# Mutating a minibinder against a Toprim domain protein

A phenylalanine sits in a loop of this target, between a tryptophan and a short strand rich in aromatic side chains. Together with nearby helices, they form the binding site on a Toprim domain-containing protein from Nostocales. The binder is a 77-residue minibinder. All structures and binding changes here come from a computational model that evaluates predicted interfaces, and none is measured.

Target: MGYALGTKRTKGWFYFYLGGKPTDEIHSCVLCKSPIDALSCGALGIAANSGMPQTRMMFLAVDSPKSLPLDFLSKVRAITVACSHDDMGRSMAQAIKELLPHSNIVQPQALDWNAELLQYSRQEKVRLQEAEKKKNRGLER

Starting binder: MEFYFDDLGISFHFPDDSDDDELLEDVIDLITNGDFDKAEDKAEKYAKKNKSKDDDDTLASFAKFLIVFLIFLKKKK

Computed backbone of the complex, before any changes:
């Protein structure tokens, strides 16, 4: 598995945008240690808001505080550091907080954000399946 | 690689991964058409077929995001 080395970005970063309008300025950015955690935070945010946020949000996966696009991030109004609930996540969050003092640290109740999303999704899947069974039993009758 | 969900204003940027691009495009196409069960099934079948476990995190992430995407759509109703 090779990566394209002919560009300025030999690997690139995982990130995505959601909320507001596509042309809106980025209002907030959520920093995560991995793509899975970034997706998990985005999904949980949509669930908690019961829909798309009203502002443009960016979710960015970074593997080190040294990789942070600080020039860009210093201009973003709200930075959330969403790191894992472990020693590595705490250490990374502390380092990012020193680089971006206006940032806020949030941690999941579970070990990491993926575990938190899986717990939420499982609960929701059961609830939806039970609702669907009631509909299907009604149709069968 | 970049994907855009016009209806929801969501755009993704993935690191270059030439082995998974066709599957990702297929899964996204199914999601865009509202065929969520098919999209989840296709992603899971592909992960099983490609026993190379090193780099399937992106596919697993898509499946998990698909689940929350379905939940979001249900709440929208």
């Amino acid at each position: 598995m090779g990566y394209a080395l002919g560009t300025k970005r030999t690997k690139g970063w995982f990130y995505f945008y959601l909320g507001g309008k596509p042309t809106d300025e980025i209002h907030s950015c959520v920093l995560c240690k991995s793509p899975i955690d970034a997706l998990s935070c985005g999904a949980l945010g949509i669930a908690a808001n019961s829909g798309m946020p009203q502002t443009r949000m960016m979710f960015l996966a970074v593997d080190s505080p040294k990789s942070l696009p600080l020039d860009f991030l210093s201009k973003v109004r709200a930075i959330t550091v969403a790191c894992s609930h472990d020693d590595m996540g705490r250490s990374m969050a502390q380092a990012i907080k020193e680089l971006l003092p206006h940032s806020n640290i949030v941690q999941p109740q579970a070990l990491d954000w993926n575990a938190e999303l899986l717990q939420y999704s499982r609960q929701e899947k059961v609830r939806l399946q039970e609702a669907e069974k009631k509909k299907n039993r009604g149709l069968e009758r | 690689m970049e994907f855009y969900f016009d209806d929801l204003g969501i755009s993704f940027h993935f690191p270059d991964d030439s082995d998974d691009d066709e599957l990702l495009e297929d899964v996204i196409d199914l999601i865009t058409n509202g065929d969520f069960d098919k999209a989840e099934d296709k992603a899971e079948k592909y992960a099983k077929k490609n026993k190379s476990k090193d780099d399937d995190d992106t596919l697993a992430s898509f499946a998990k995001f698909l689940i929350v995407f379905l939940i979001f759509l249900k709440k929208k109703k």

Initially, the binder's second strand pairs with target Y15 and Y17, while its third helix lies against target I36, L39 and L117. Every mutation is in the binder, and each round is built on and compared with the running best.

## Round 1: L8Q + F14K

Predicted affinity decreases with L8Q + F14K, so the starting design stays. Originally, binder L8 grazes target M52, and binder F14 packs against the target's own F14. Losing that aromatic pairing could be costly, but two residues change and the variant has no reliable pose, so the explanation is tentative.

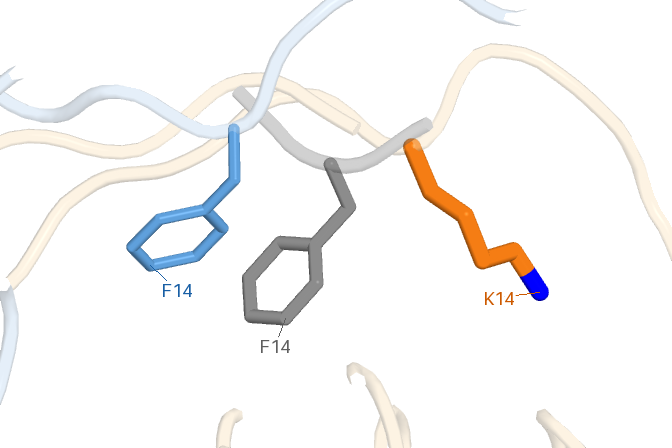
F14K beside target F14, with the variant laid onto the earlier pose, the old side chain gray, the new one orange and the target blue. The close-ups each come from a single predicted structure, whose polar contacts are dashed; the description keeps to bonds found in a majority of the models.

## Round 2: H13R + K75N

H13R + K75N is disfavored by the calculation and is dropped. Binder H13 pairs with target Y15 through its backbone, rests against it and hydrogen-bonds to the backbone of target W13. Binder K75 has no steady partner. That makes H13R the likelier culprit, although the variant's placement is too uncertain to show what arginine does.

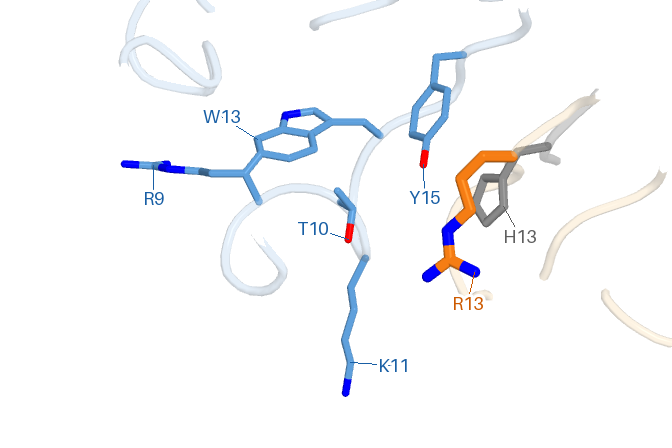
H13R with target R9, T10, K11, W13 and Y15.

## Round 3: K76H

With K76H, the binder is predicted to bind more tightly, and this becomes the running best. The lysine has no lasting target contact, whereas the histidine lies against target I46. The pose also shifts, bringing binder F69 onto target F16, binder F72 onto target A43 and binder L73 onto target M52. The gain may come from reseating the third helix.

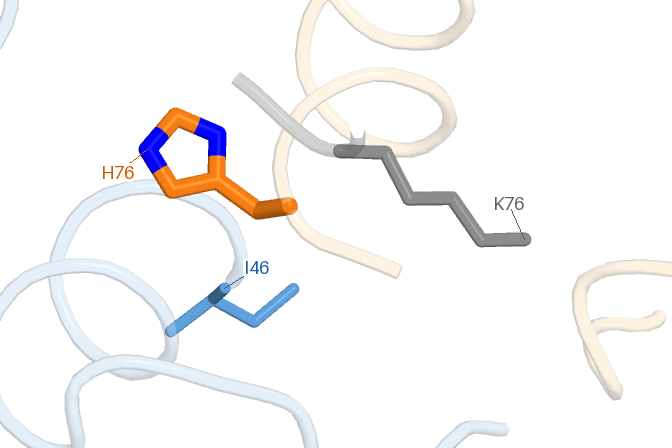
K76H near target I46, with the old binder laid onto the new pose.

## Round 4: H13Y

H13Y lowers predicted affinity and is not kept. Tyrosine preserves the backbone pairing and packing with target Y15 and reaches target Y17, but the hydrogen bond to the target W13 backbone disappears. Binder F62 also leaves target I36, while binder F69 gains packing. Histidine's compact, polar ring may suit this spot better than a larger aromatic.

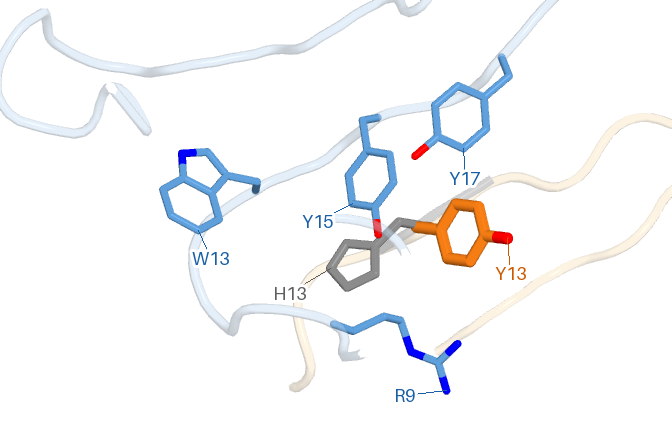
H13Y with target R9, W13, Y15 and Y17.

## Round 5: E2L

The E2L variant is predicted to bind more weakly and is set aside. The glutamate, on the binder's first strand, only brushes target Y15, and leucine finds no steady partner. Binder G9 loses its backbone hydrogen bond to target R56, but the contacts do not explain how the two changes connect.

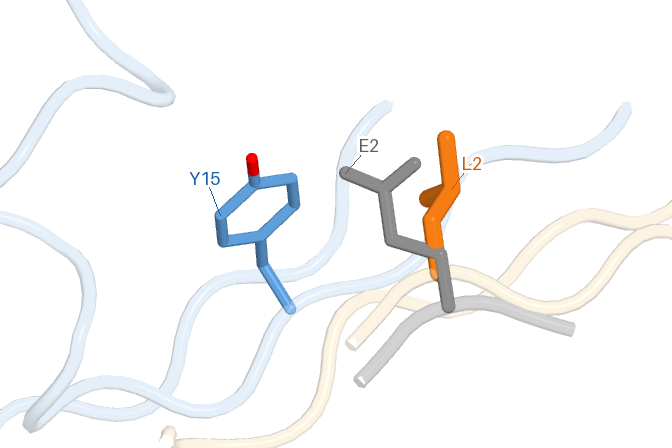
E2L beside target Y15.

## Round 6: S11E + L73I

Predicted affinity increases with S11E + L73I, and both are carried forward. Like the serine, binder E11 pairs with the backbone of target Y17, but it also packs against that residue and forms a salt bridge with target R56. Binder I73 keeps the leucine's contact with target I46 and gives up target M52.

Meanwhile, binder H13 trades its hydrogen bond to target W13 for one to target Y15. Glutamate's length and charge look well matched to this site, though neither mutation is tried alone.

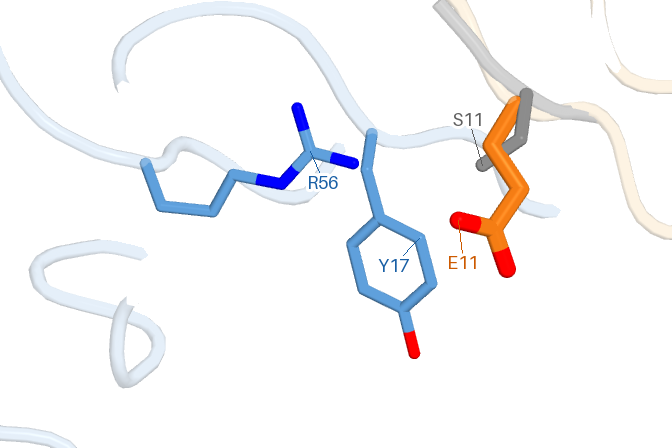
S11E with target Y17 and R56.

## Round 7: L66T

The calculation disfavors L66T, so leucine stays. Binder L66, in the third helix, rests on target L39, and the shorter, polar threonine makes no steady contact. The pose shifts, binder F69 also leaves target L39, and binder E11 loses its salt bridge. The leucine probably helps seat the helix against this hydrophobic surface.

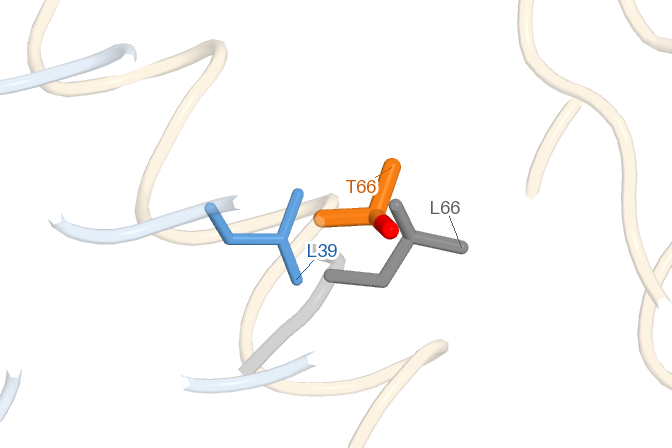
L66T beside target L39.

## Round 8: F12I + P15E

Predicted affinity is much lower for F12I + P15E, which is discarded. Binder F12 spans target F14, F16 and L39, while isoleucine reaches only the phenylalanines. Binder P15 lies against target W13 and F14, and glutamate replaces that packing with a hydrogen bond to the target G12 backbone. One polar bond seems poor compensation for the lost nonpolar contact, though either mutation could dominate.

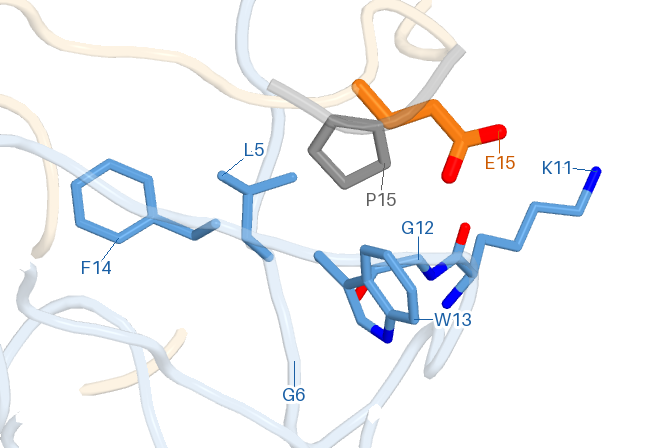
P15E with target L5, G6, K11, G12, W13 and F14.

## Round 9: L8G + F65G

L8G + F65G is favored by the calculation and becomes the running best. Binder L8 only skims target M52, whereas G8 hydrogen-bonds through its backbone to target R56, as binder G9 now does again. Binder F65 covers target I36, L39 and L117, and glycine retains just a light touch on L39.

Glycine's flexibility may let the loop approach the arginine, and removing the ring may let the helix settle, since binder F69 now meets target G42. Their contributions cannot be separated.

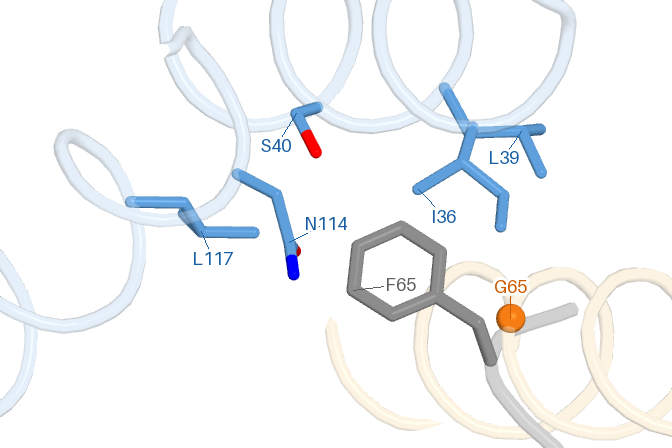
F65G with target I36, L39, S40, N114 and L117.

## Round 10: T58F

T58F decreases predicted affinity sharply and is rejected. The threonine, in a binder loop, has no steady target contact, while phenylalanine packs against target P35. Binder F12 and S61 gain contacts too, so the contacts do not explain the drop. A cost to the loop's own conformation is possible.

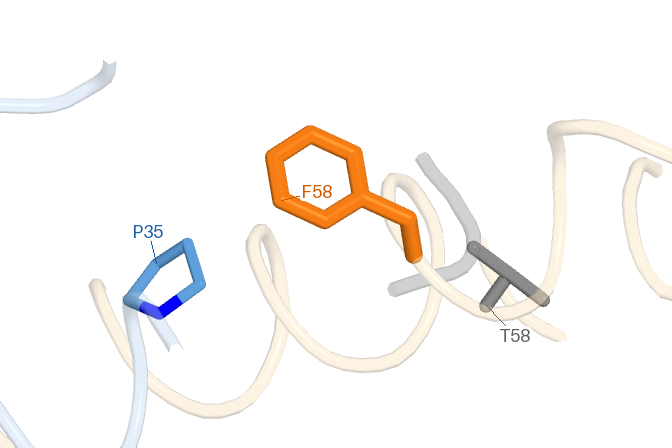
T58F beside target P35.

## Round 11: I10A + L66V

The binder is predicted to bind far more weakly with I10A + L66V, and neither is kept. In the running best, binder I10 meets target M52 and binder L66 meets target L39. Shortening both could loosen strand and helix together, but the model cannot place this variant with confidence.

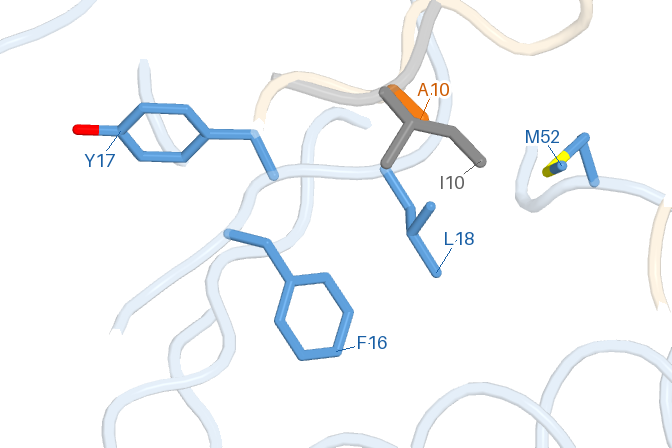
I10A with target F16, Y17, L18 and M52.

## Round 12: I10L + F14V + D16E + I73E

I10L + F14V + D16E + I73E is strongly disfavored by the calculation, leaving the running best unchanged. Binder L10 keeps target M52 and adds target L18. Binder V14 still touches target F14, but binder F12 no longer does. Binder E16 loses the aspartate's backbone bond to target K11, and binder E73 puts a charge against nonpolar target I46 and M52. That charge and the missing aromatic ring are plausible causes, neither isolated here.

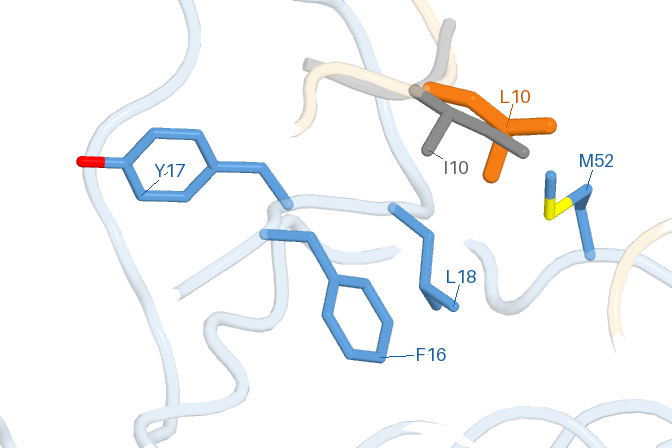
I10L with target F16, Y17, L18 and M52.

## Round 13: F14Y + D56E + G65H + I71R

Predicted affinity is higher with F14Y + D56E + G65H + I71R, and the whole set is carried forward. Binder Y14 keeps a ring against target F14, and binder H65 reaches target I36, which the glycine does not. Binder positions 56 and 71 have no steady target contact before or after.

Elsewhere, binder K75 forms a salt bridge with target E124, binder H76 hydrogen-bonds to the same glutamate, and binder F12 regains target L39. Binder D16 loses its backbone bond to target K11. Better anchoring of the helix end may help, but no single mutation can take the credit.

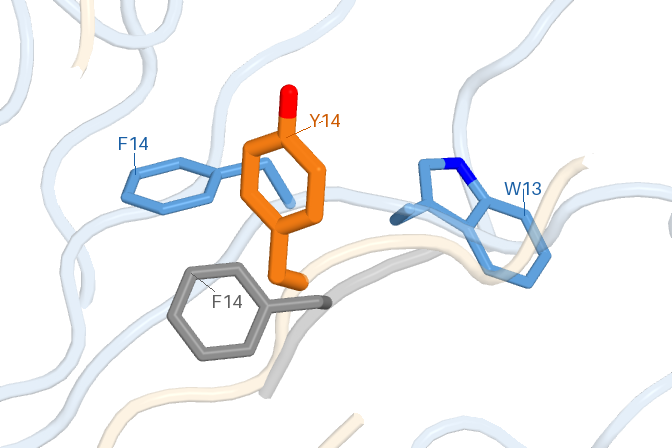
F14Y with target W13 and F14.

## Round 14: F62I + L66V

A large decrease in predicted affinity follows F62I + L66V, so the pair is dropped. Binder F62 bridges target F14, P35 and L39, and isoleucine loses L39, as does binder F12. Binder V66 packs against target F14 and L39, where the leucine now only grazes L39. The smaller side chains may fill this patch less well, and both are beta-branched, which tends to destabilize helices.

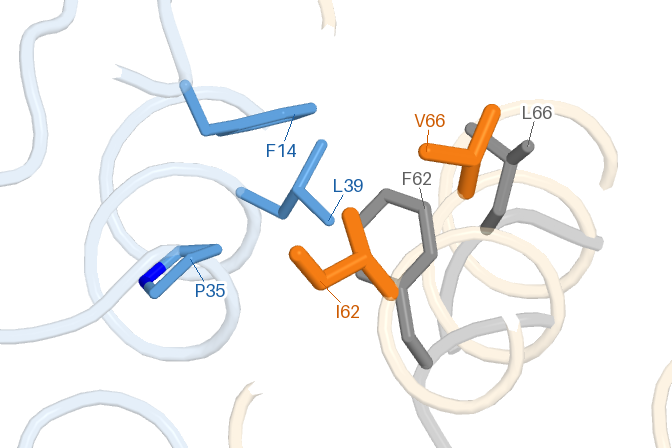
F62I + L66V with target F14, P35 and L39.

## Round 15: D16E

D16E leaves predicted affinity essentially unchanged, and the running best keeps aspartate. Either acid in this binder loop makes only glancing contact with target K11. The extra methylene appears unimportant here, which suggests that other mutations drive the drop in round 12, although the background differs.

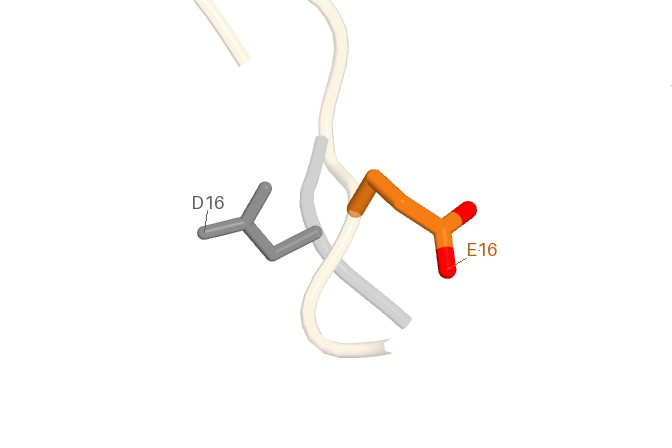
D16E, with no target residue close enough to be drawn.

## Round 16: F72A

Predicted affinity falls with F72A, and phenylalanine is retained. The binder's ring spans target A43, A47, L117 and Y120, while alanine scarcely reaches A43. Binder H76 moves onto target I46 and A47, and both it and binder K75 lose target E124. The ring probably fills the space between the target helices and positions the binder's helix end.

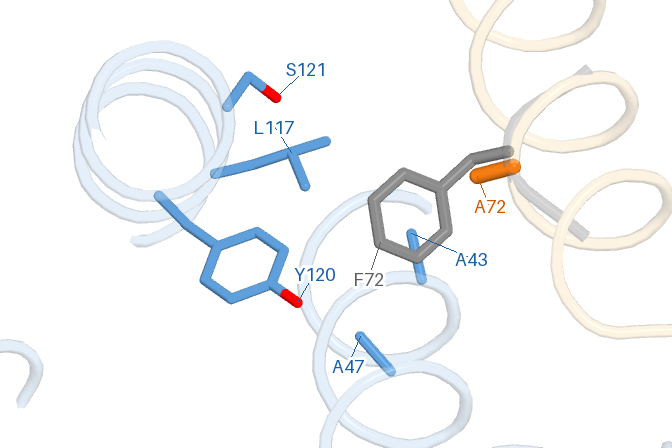
F72A with target A43, A47, L117, Y120 and S121.

## Round 17: F36Y

The calculation rates F36Y about the same as the running best, which stays in place. Neither residue, in the binder's second helix, makes steady contact with the target, so the added hydroxyl has no evident partner there.

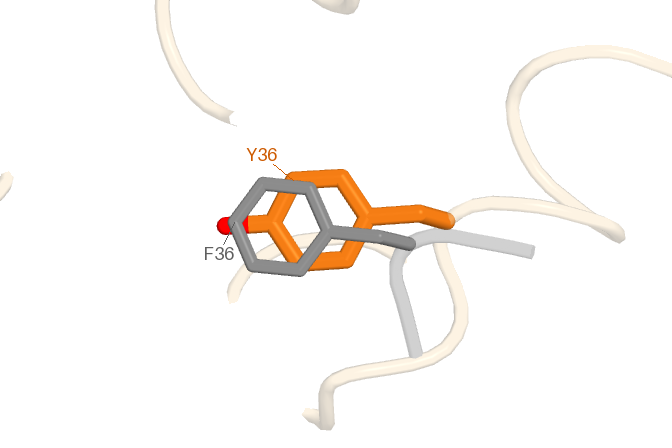
F36Y, with no target residue near enough to be shown.

## Round 18: L66V + F69L

L66V + F69L is predicted to bind more weakly and is not adopted. Binder V66 packs against target L39 more than the leucine does. Binder L69 keeps the phenylalanine's contacts with target F16, G42 and A43 but exchanges target L39 for L18. Binder F62 leaves target P35, and binder H76 loses target E124.

A flat ring may fit better over the small target G42 and A43. However, every variant containing L66V is disfavored, so valine could share the blame.

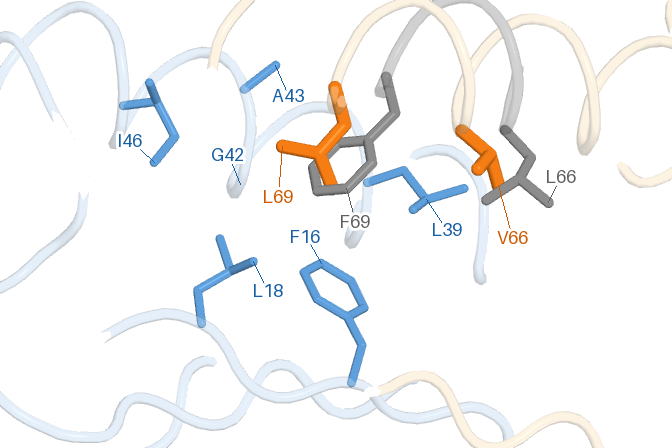
L66V + F69L with target F16, L18, L39, G42, A43 and I46.

## Round 19: I10A

On its own, I10A lowers predicted affinity, so isoleucine stays. Firm packing against target M52 gives way to faint contacts with target Y17, L18 and M52. Binder E11 regains its salt bridge, but binder F12 loses target L39 and binder F72 loses target L117. Hydrophobic bulk at position 10 appears to support the wider interface, consistent with round 11.

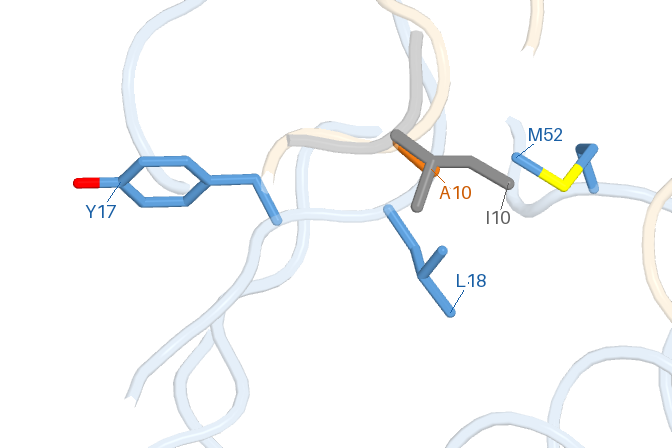
I10A with target Y17, L18 and M52.

## The overall best design

The best design comes from round 13 and carries L8G + S11E + F14Y + D56E + F65H + I71R + L73I + K76H. Its predicted affinity is much higher than the starting binder's, and its interface is modelled with confidence.

Final binder: MEFYFDDGGIEFHYPDDSDDDELLEDVIDLITNGDFDKAEDKAEKYAKKNKSKDDEDTLASFAKHLIVFLRFIKKHK

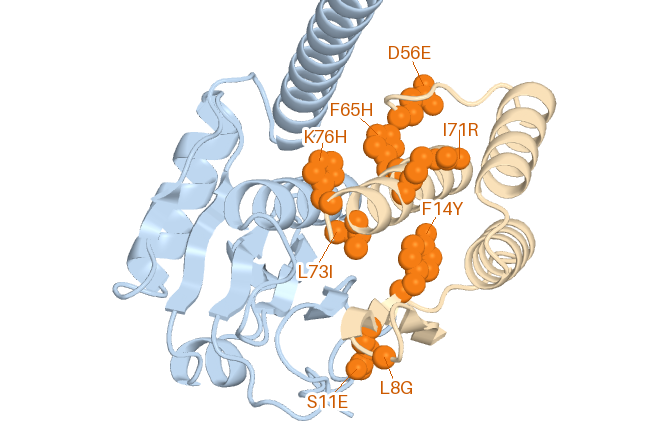
The final complex, with the target pale blue, the binder pale orange and side chains that differ from the start as orange spheres.

## What this target wants from a binder

The predictions favor a strand that pairs with target Y15 and Y17, preceded by glycines whose backbones reach target R56. Along the binder, they favor isoleucine at 10 against target M52, histidine at 13, and rings at 12, 14 and 15 around target F14. Glutamate at 11 rests on target Y17, though its salt bridge is absent from the final model.

On the binder's third helix, the predictions favor phenylalanines at 62, 69 and 72, leucine at 66 and a nonpolar residue at 73, covering the target surface from P35 to A47 and across to Y120. Binder K75 and H76 supply polar partners for target E124, while position 65 accepts glycine or histidine.

The calculation generally disfavors shrinking these hydrophobic anchors or replacing them with polar or charged residues, although several were changed only in combination. It also disfavors phenylalanine at binder position 58, despite the added contact.